Designing a Minibinder for a Listeria DUF960 Protein

A histidine sits midway along a strand of our target, the DUF960 domain-containing protein of Listeria booriae, and that strand, with a neighboring helix, forms the site. All structures and binding effects here were computed, and would need experiments to confirm them.

The target sequence was: MPPKYRTRAIDAEIPYEIQDVLWQLFTIMKESQKPIDYLHVFELSIEPTTQRQTIHHRQEVPKYKKTVHVTLTTTKPMHHTILIIEEADYGMMLFLSDY

The starting minibinder, 82 residues long, was: LKELVQKHARELSGLGIQYAVLVETSKYYLLFLTPDPDDPDEIYVVTLLNPDPSDDGKDTVYYYAYDESSGSFKLERSEELQ

Modelled complex:
Amino acid sequence: MPPKYRTRAIDAEIPYEIQDVLWQLFTIMKESQKPIDYLHVFELSIEPTTQRQTIHHRQEVPKYKKTVHVTLTTTKPMHHTILIIEEADYGMMLFLSDY
Amino acid sequence: LKELVQKHARELSGLGIQYAVLVETSKYYLLFLTPDPDDPDEIYVVTLLNPDPSDDGKDTVYYYAYDESSGSFKLERSEELQ
């Protein structure tokens, strides 16, 4: 299992509950046997009618987009754009602003 | 764990949940529910506290599929991750 890293900003601002969901969403797509991009984008937003966490998970090459509806147990929903970048030997989670 | 899957799939009635992946971590169960096991456009996730925090840091993944003949979700396989 390649190591997973996160920036200090992610560590300070994103609870493990959300980090674990993002890593597992990435893992699901990686294990789908479809080609994966090195750059994955997770757009976290709050659904205006339900006030629940929504995540749009996308990559560009090949194009892939999923809508994810999340019911969280300990964390309030939040708004961020978070990336996972896969390198040869590791993955890195960071904010778009850190890219 | 089957009972958690069936409870949450029923709470999403009308969405036609057919497949579930349950990830057991040291702090959370992460339950991923989909109506289409092959290429879903939408994924539903429920997080739950794991009541046994003394886990050795190994995650376990359980794969369930809806069985129409029995009307319930059946465990198809499981695996441990590092």

The binder's third strand paired with the target's backbone at T67, H69 and T71, while its sheet lay against the target helix from E17 to E31. Each step made one or more swaps in the parent, the best design up to then.

We begin with P40S, whose predicted outcome for engagement of the target was no change. Serine kept this binder loop's hydrogen bond to the backbone of target K66. Binder D39 lost its salt bridges to target K34 and K66, at no evident net cost.

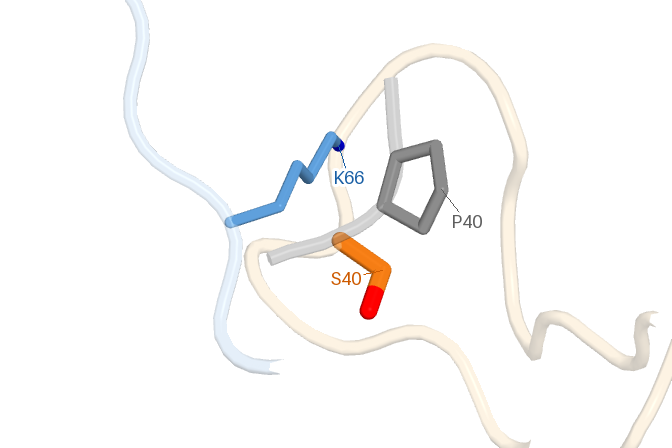
P40S beside target K66, with the old side chain gray, the new one orange and the target blue. In every panel, a dashed line is a polar contact in that particular model; the text goes by what most predictions agree on, which may be fewer bonds.

R77K was evaluated for its effect on binding, and the computed call was neutral. Neither side chain, on the binder's fifth strand, made lasting contact with the target.

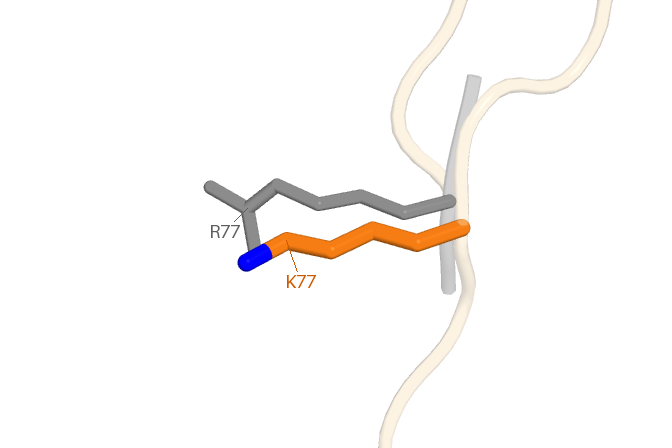
R77K, with no target residue near enough to draw.

P40W made the binder superior to the parent in predicted binding. Tryptophan gave up the backbone bond to target K66 but rested against target I28, and binder F32 and I43 gained contact with target V21 and L25. The large ring probably extended the hydrophobic cover over the helix, as serine could not. This became the parent.

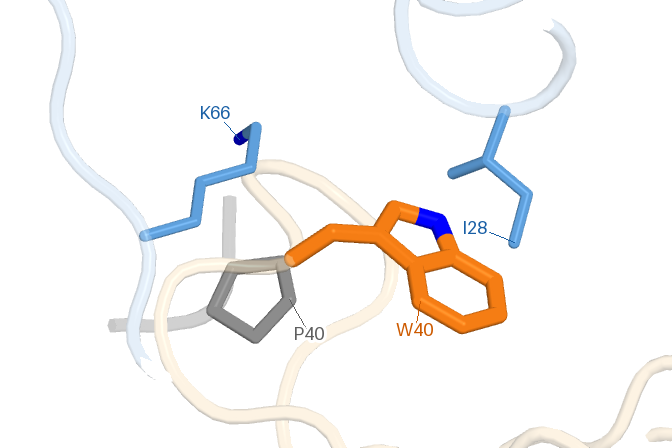
P40W with target I28 and K66.

L30F/D39E/V45F/V46K appeared highly detrimental to modelled binding. Binder F30 reached target Q24, and F45 reached target L25 and V68, but binder F32 and I43 lost contact with the helix. Binder E39 dropped its bond to target K66, while position 46 still only grazed the target. The new rings may have crowded their neighbors, though no swap was isolated.

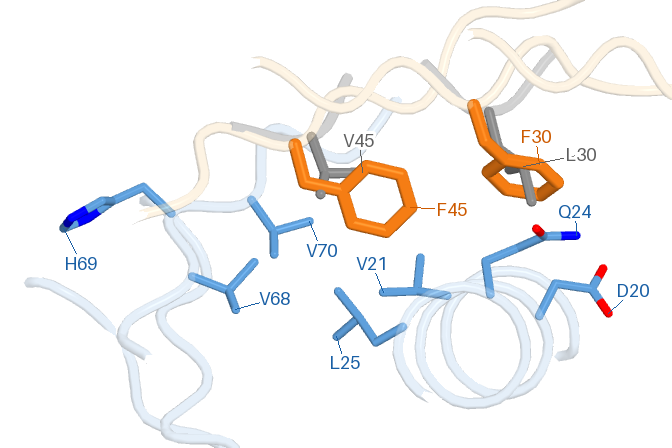
V45F and L30F with target D20, V21, Q24, L25, V68, H69 and V70.

Under V23I/I43F/T47S/L48R, predicted affinity moved sharply downward. No reliable bound arrangement emerged, leaving no new contacts to inspect. In the parent, binder I43 and T47 both lay on the pairing strand, so disruption there was plausible but unproven.

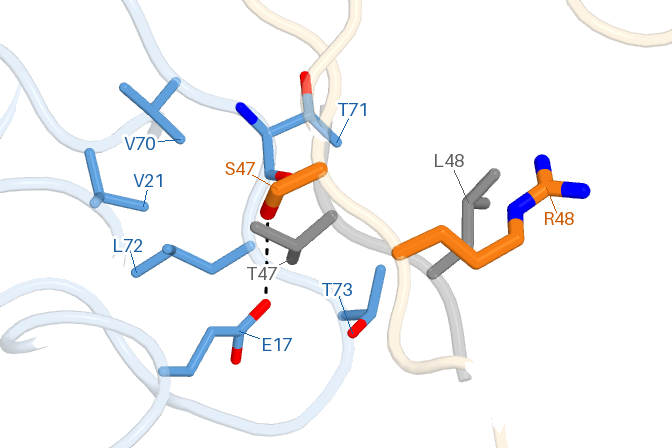
T47S and L48R with target E17, V21, V70, T71, L72 and T73.

The computed outcome of T47K was a large loss. The binder's threonine had hydrogen-bonded to target E17 and the backbone of T71 and T73. Lysine made a salt bridge with E17 but surrendered those backbone bonds, and binder Y28 and L49 came away from target T74. Apparently, charge pairing could not replace a short hydroxyl-bearing side chain fastening the strand's end.

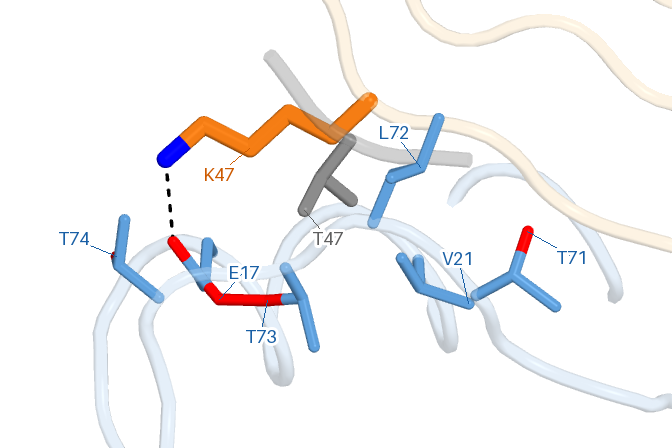
T47K with target E17, V21 and T71 to T74.

For V23E/Y44F/V45Q/Y63M, the computed call was strongly unfavorable, and the binder could not be placed with confidence. The swaps put polar groups at binder positions facing target Q24, V21 and V70, and removed the binder Y63 hydroxyl that had bonded to target E31. Their effects could not be separated.

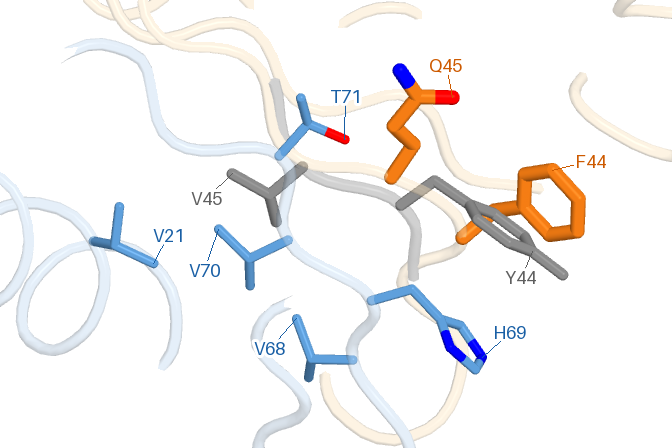
V45Q and Y44F, laid onto the parent's pose, with target V21 and V68 to T71.

L81I left the binder on par with the parent in predicted binding. Near the binder's tail, neither isomer held a persistent target contact.

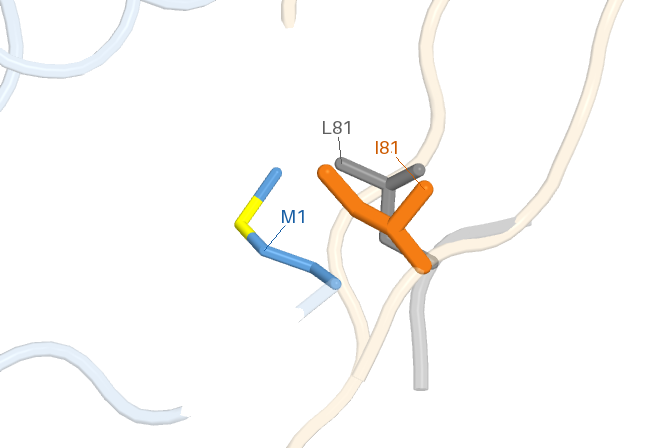
L81I with target M1.

I43V appeared inconsequential for modelled binding. The shorter side chain no longer reached target L25, but kept its contact with V68 and its backbone pairing with T67 and H69, which seemed sufficient. The parent kept isoleucine.

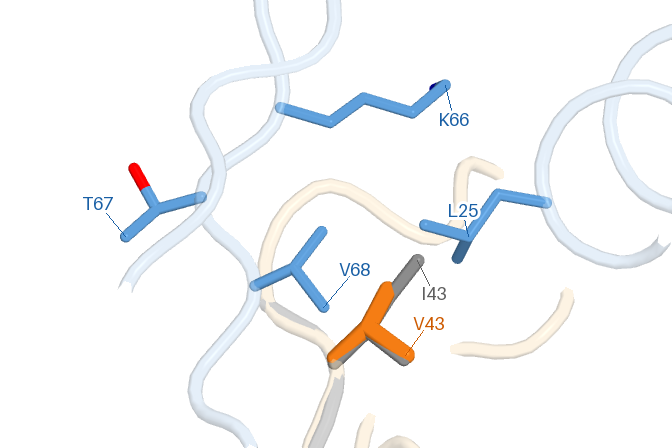
I43V with target L25, K66, T67 and V68.

Under T47H, expected affinity fell steeply. Histidine found a hydrogen bond to target D20 but lost threonine's bonds to target E17, T71 and T73, and binder Y28 slipped from its place. As with lysine, a larger side chain seemed to unfasten this end of the interface.

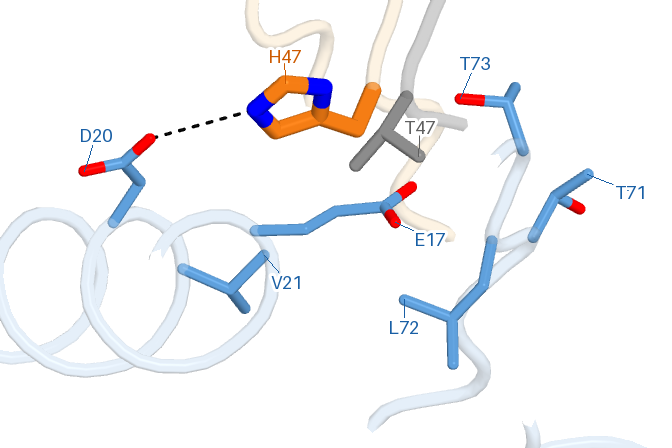
T47H with target E17, D20, V21 and T71 to T73.

The predicted outcome of Y28G/L30I/E42D/I43V was a heavy loss. Glycine erased the binder tyrosine's contacts with target E17, T73 and T74, and the shorter D42 lost the hydrogen bond to target H69. Binder I30 still touched the helix. Since I43V alone had been tolerated, suspicion fell on the others, particularly the missing ring.

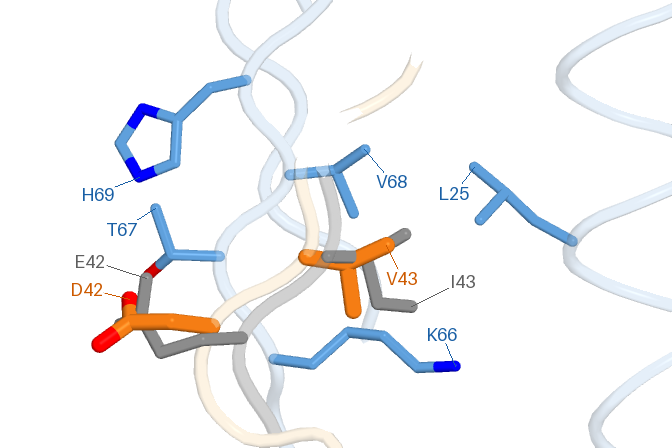
I43V and E42D with target L25 and K66 to H69.

R77K came up again, and the computed call was again neutral. The position still lacked a stable target contact, and a new backbone hydrogen bond between binder D38 and target K34 brought no evident benefit.

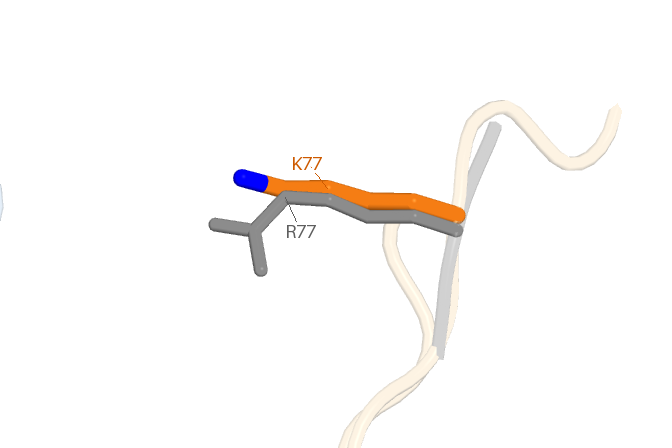
R77K, with no target residue in drawing range.

V45Q made the binder far inferior to the parent in predicted binding. Glutamine kept the strand pairing and the contact with target V70 but lost target V21, and binder T47 lost hydrogen bonds to target E17 and T71. A polar amide probably suited the hydrophobic space between helix and strand poorly.

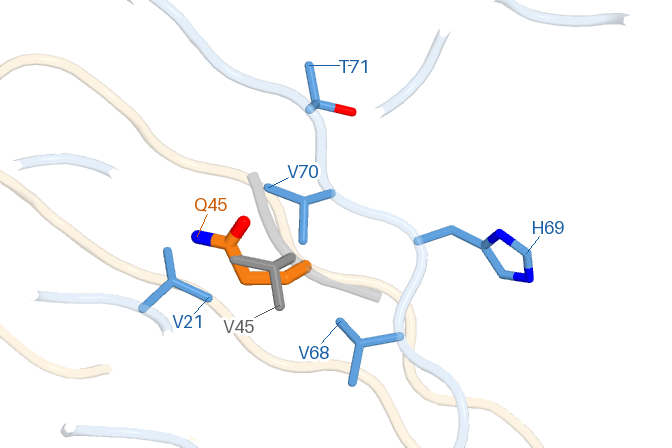
V45Q with target V21 and V68 to T71.

I43V/D55F/D59G/E79K appeared beneficial to modelled binding. Binder E79 had sat near the like-charged target E31, and lysine turned that repulsion into a salt bridge. Binder positions 55 and 59, in a loop, stayed clear of the target, and V43 behaved as before. The charge reversal was the likeliest explanation, but it was never tested alone. All four swaps passed into the new parent.

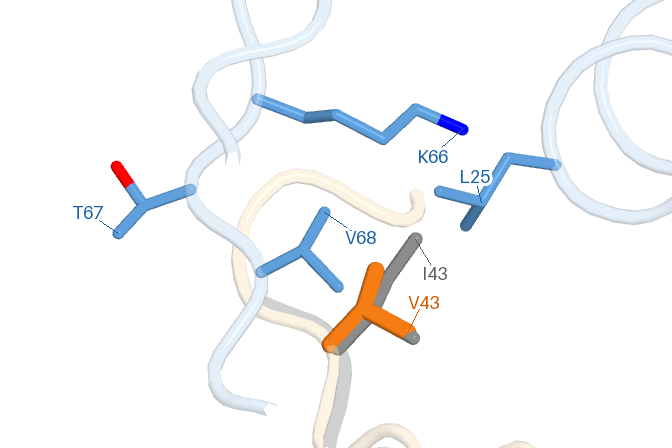
I43V with target L25, K66, T67 and V68.

Under E68S, predicted affinity did not appreciably move. This binder loop position had no regular target partner before or after.

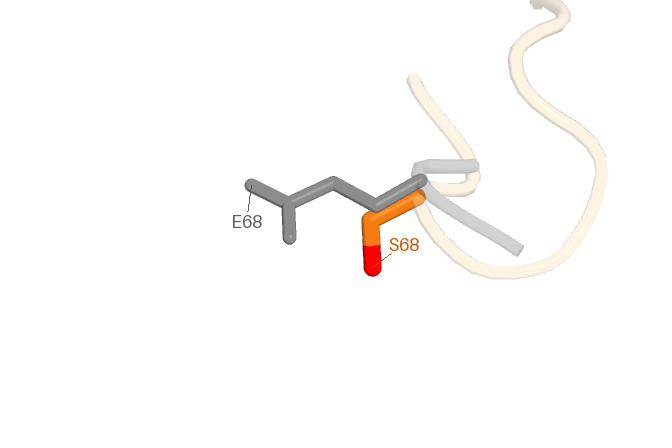
E68S, with no target residue close enough to show.

The computed outcome of F32M was a loss. On the binder's second strand, phenylalanine had covered target V21, Q24, L25 and I28. Methionine retained only Q24 and I28, suggesting that a flexible chain filled this patch less well than a broad ring.

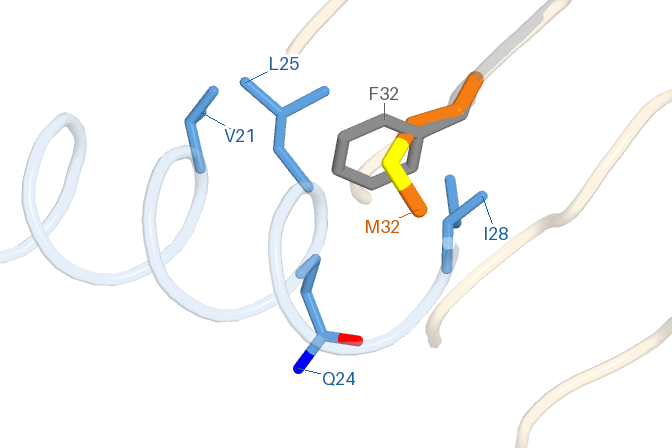
F32M with target V21, Q24, L25 and I28.

For Y44L, the computed call was strongly unfavorable, with no dependable model of the complex. The binder's tyrosine had lain against target H69. Leucine may have lacked the flat face that suits a histidine ring, though that one contact hardly explained so large an effect.

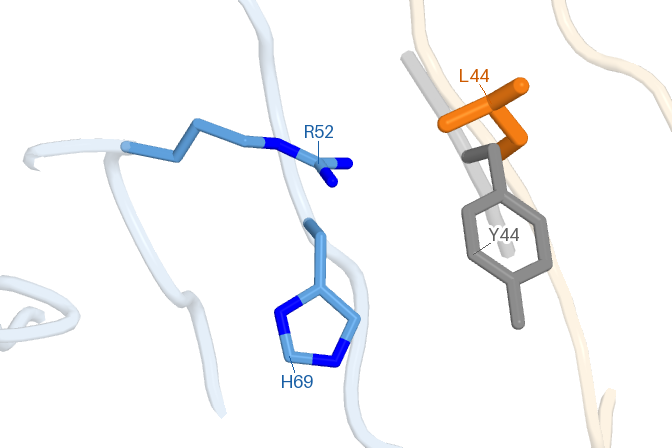
Y44L with target R52 and H69.

V23K/Y28L/E42Q/Y63P left the binder well below the parent in predicted binding. Binder K23 hydrogen-bonded to target Q24, and Q42 kept the bond to target H69. However, binder L28 traded target T73 and T74 for Y16 and D20, P63 lost target E31, and F32 lost part of its hold on the helix. Proline might also have distorted the binder's fourth strand, but no single swap could be blamed.

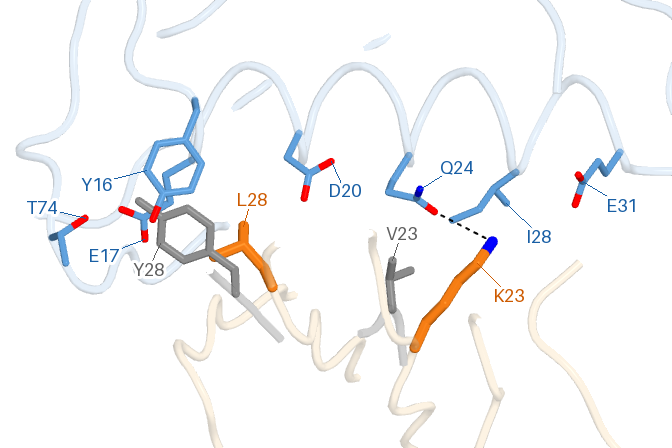
Y28L and V23K with target Y16, E17, D20, Q24, I28, E31 and T74.

F32R appeared severely detrimental to modelled binding, and no credible docked arrangement remained. Arginine presumably brought a charge onto the target's V21, L25 and I28 patch while removing the ring that had covered it.

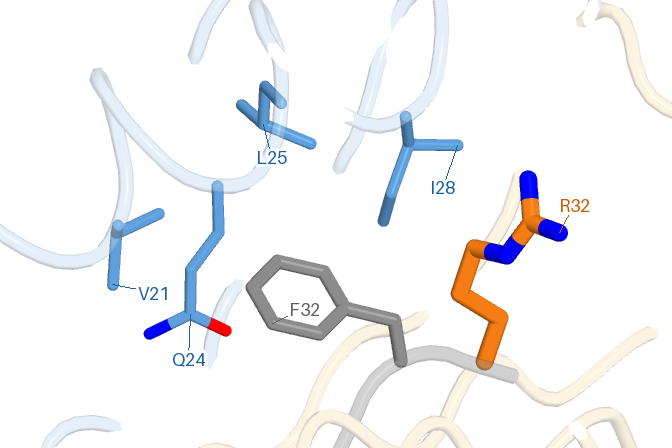
F32R with target V21, Q24, L25 and I28.

The best design overall carried P40W/I43V/D55F/D59G/E79K. It was predicted to bind far better than the starting design, with a confidently modelled interface.

Its sequence was: LKELVQKHARELSGLGIQYAVLVETSKYYLLFLTPDPDDWDEVYVVTLLNPDPSFDGKGTVYYYAYDESSGSFKLERSKELQ

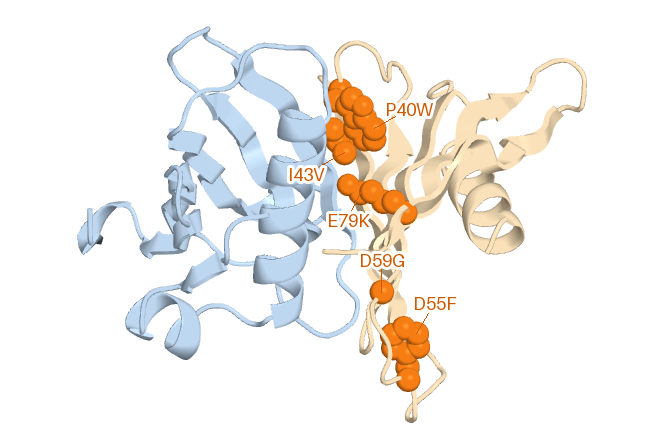
The final complex, with the target pale blue, the binder pale orange and the changed side chains as orange spheres.

So what did this target want? The predictions favored a binder strand paired with target T67 to T71, carrying isoleucine or valine at 43, tyrosine at 44 against target H69, a compact hydrophobic valine at 45, and threonine at 47 bonding to target E17 and the nearby backbone. Over the helix, they favored aromatic rings, binder F32 and W40. With less certainty, since these changed only in combination, they favored keeping binder Y28 by target T73 and T74, and having Y63 and a positive K79 facing target E31.

They argued against larger side chains at binder 47, a polar one at 45, and giving up the rings at 32 or 44, even where a replacement made a new salt bridge or hydrogen bond, as at 47. The swaps tried at binder 68, 77 and 81, outside the interface, made little predicted difference.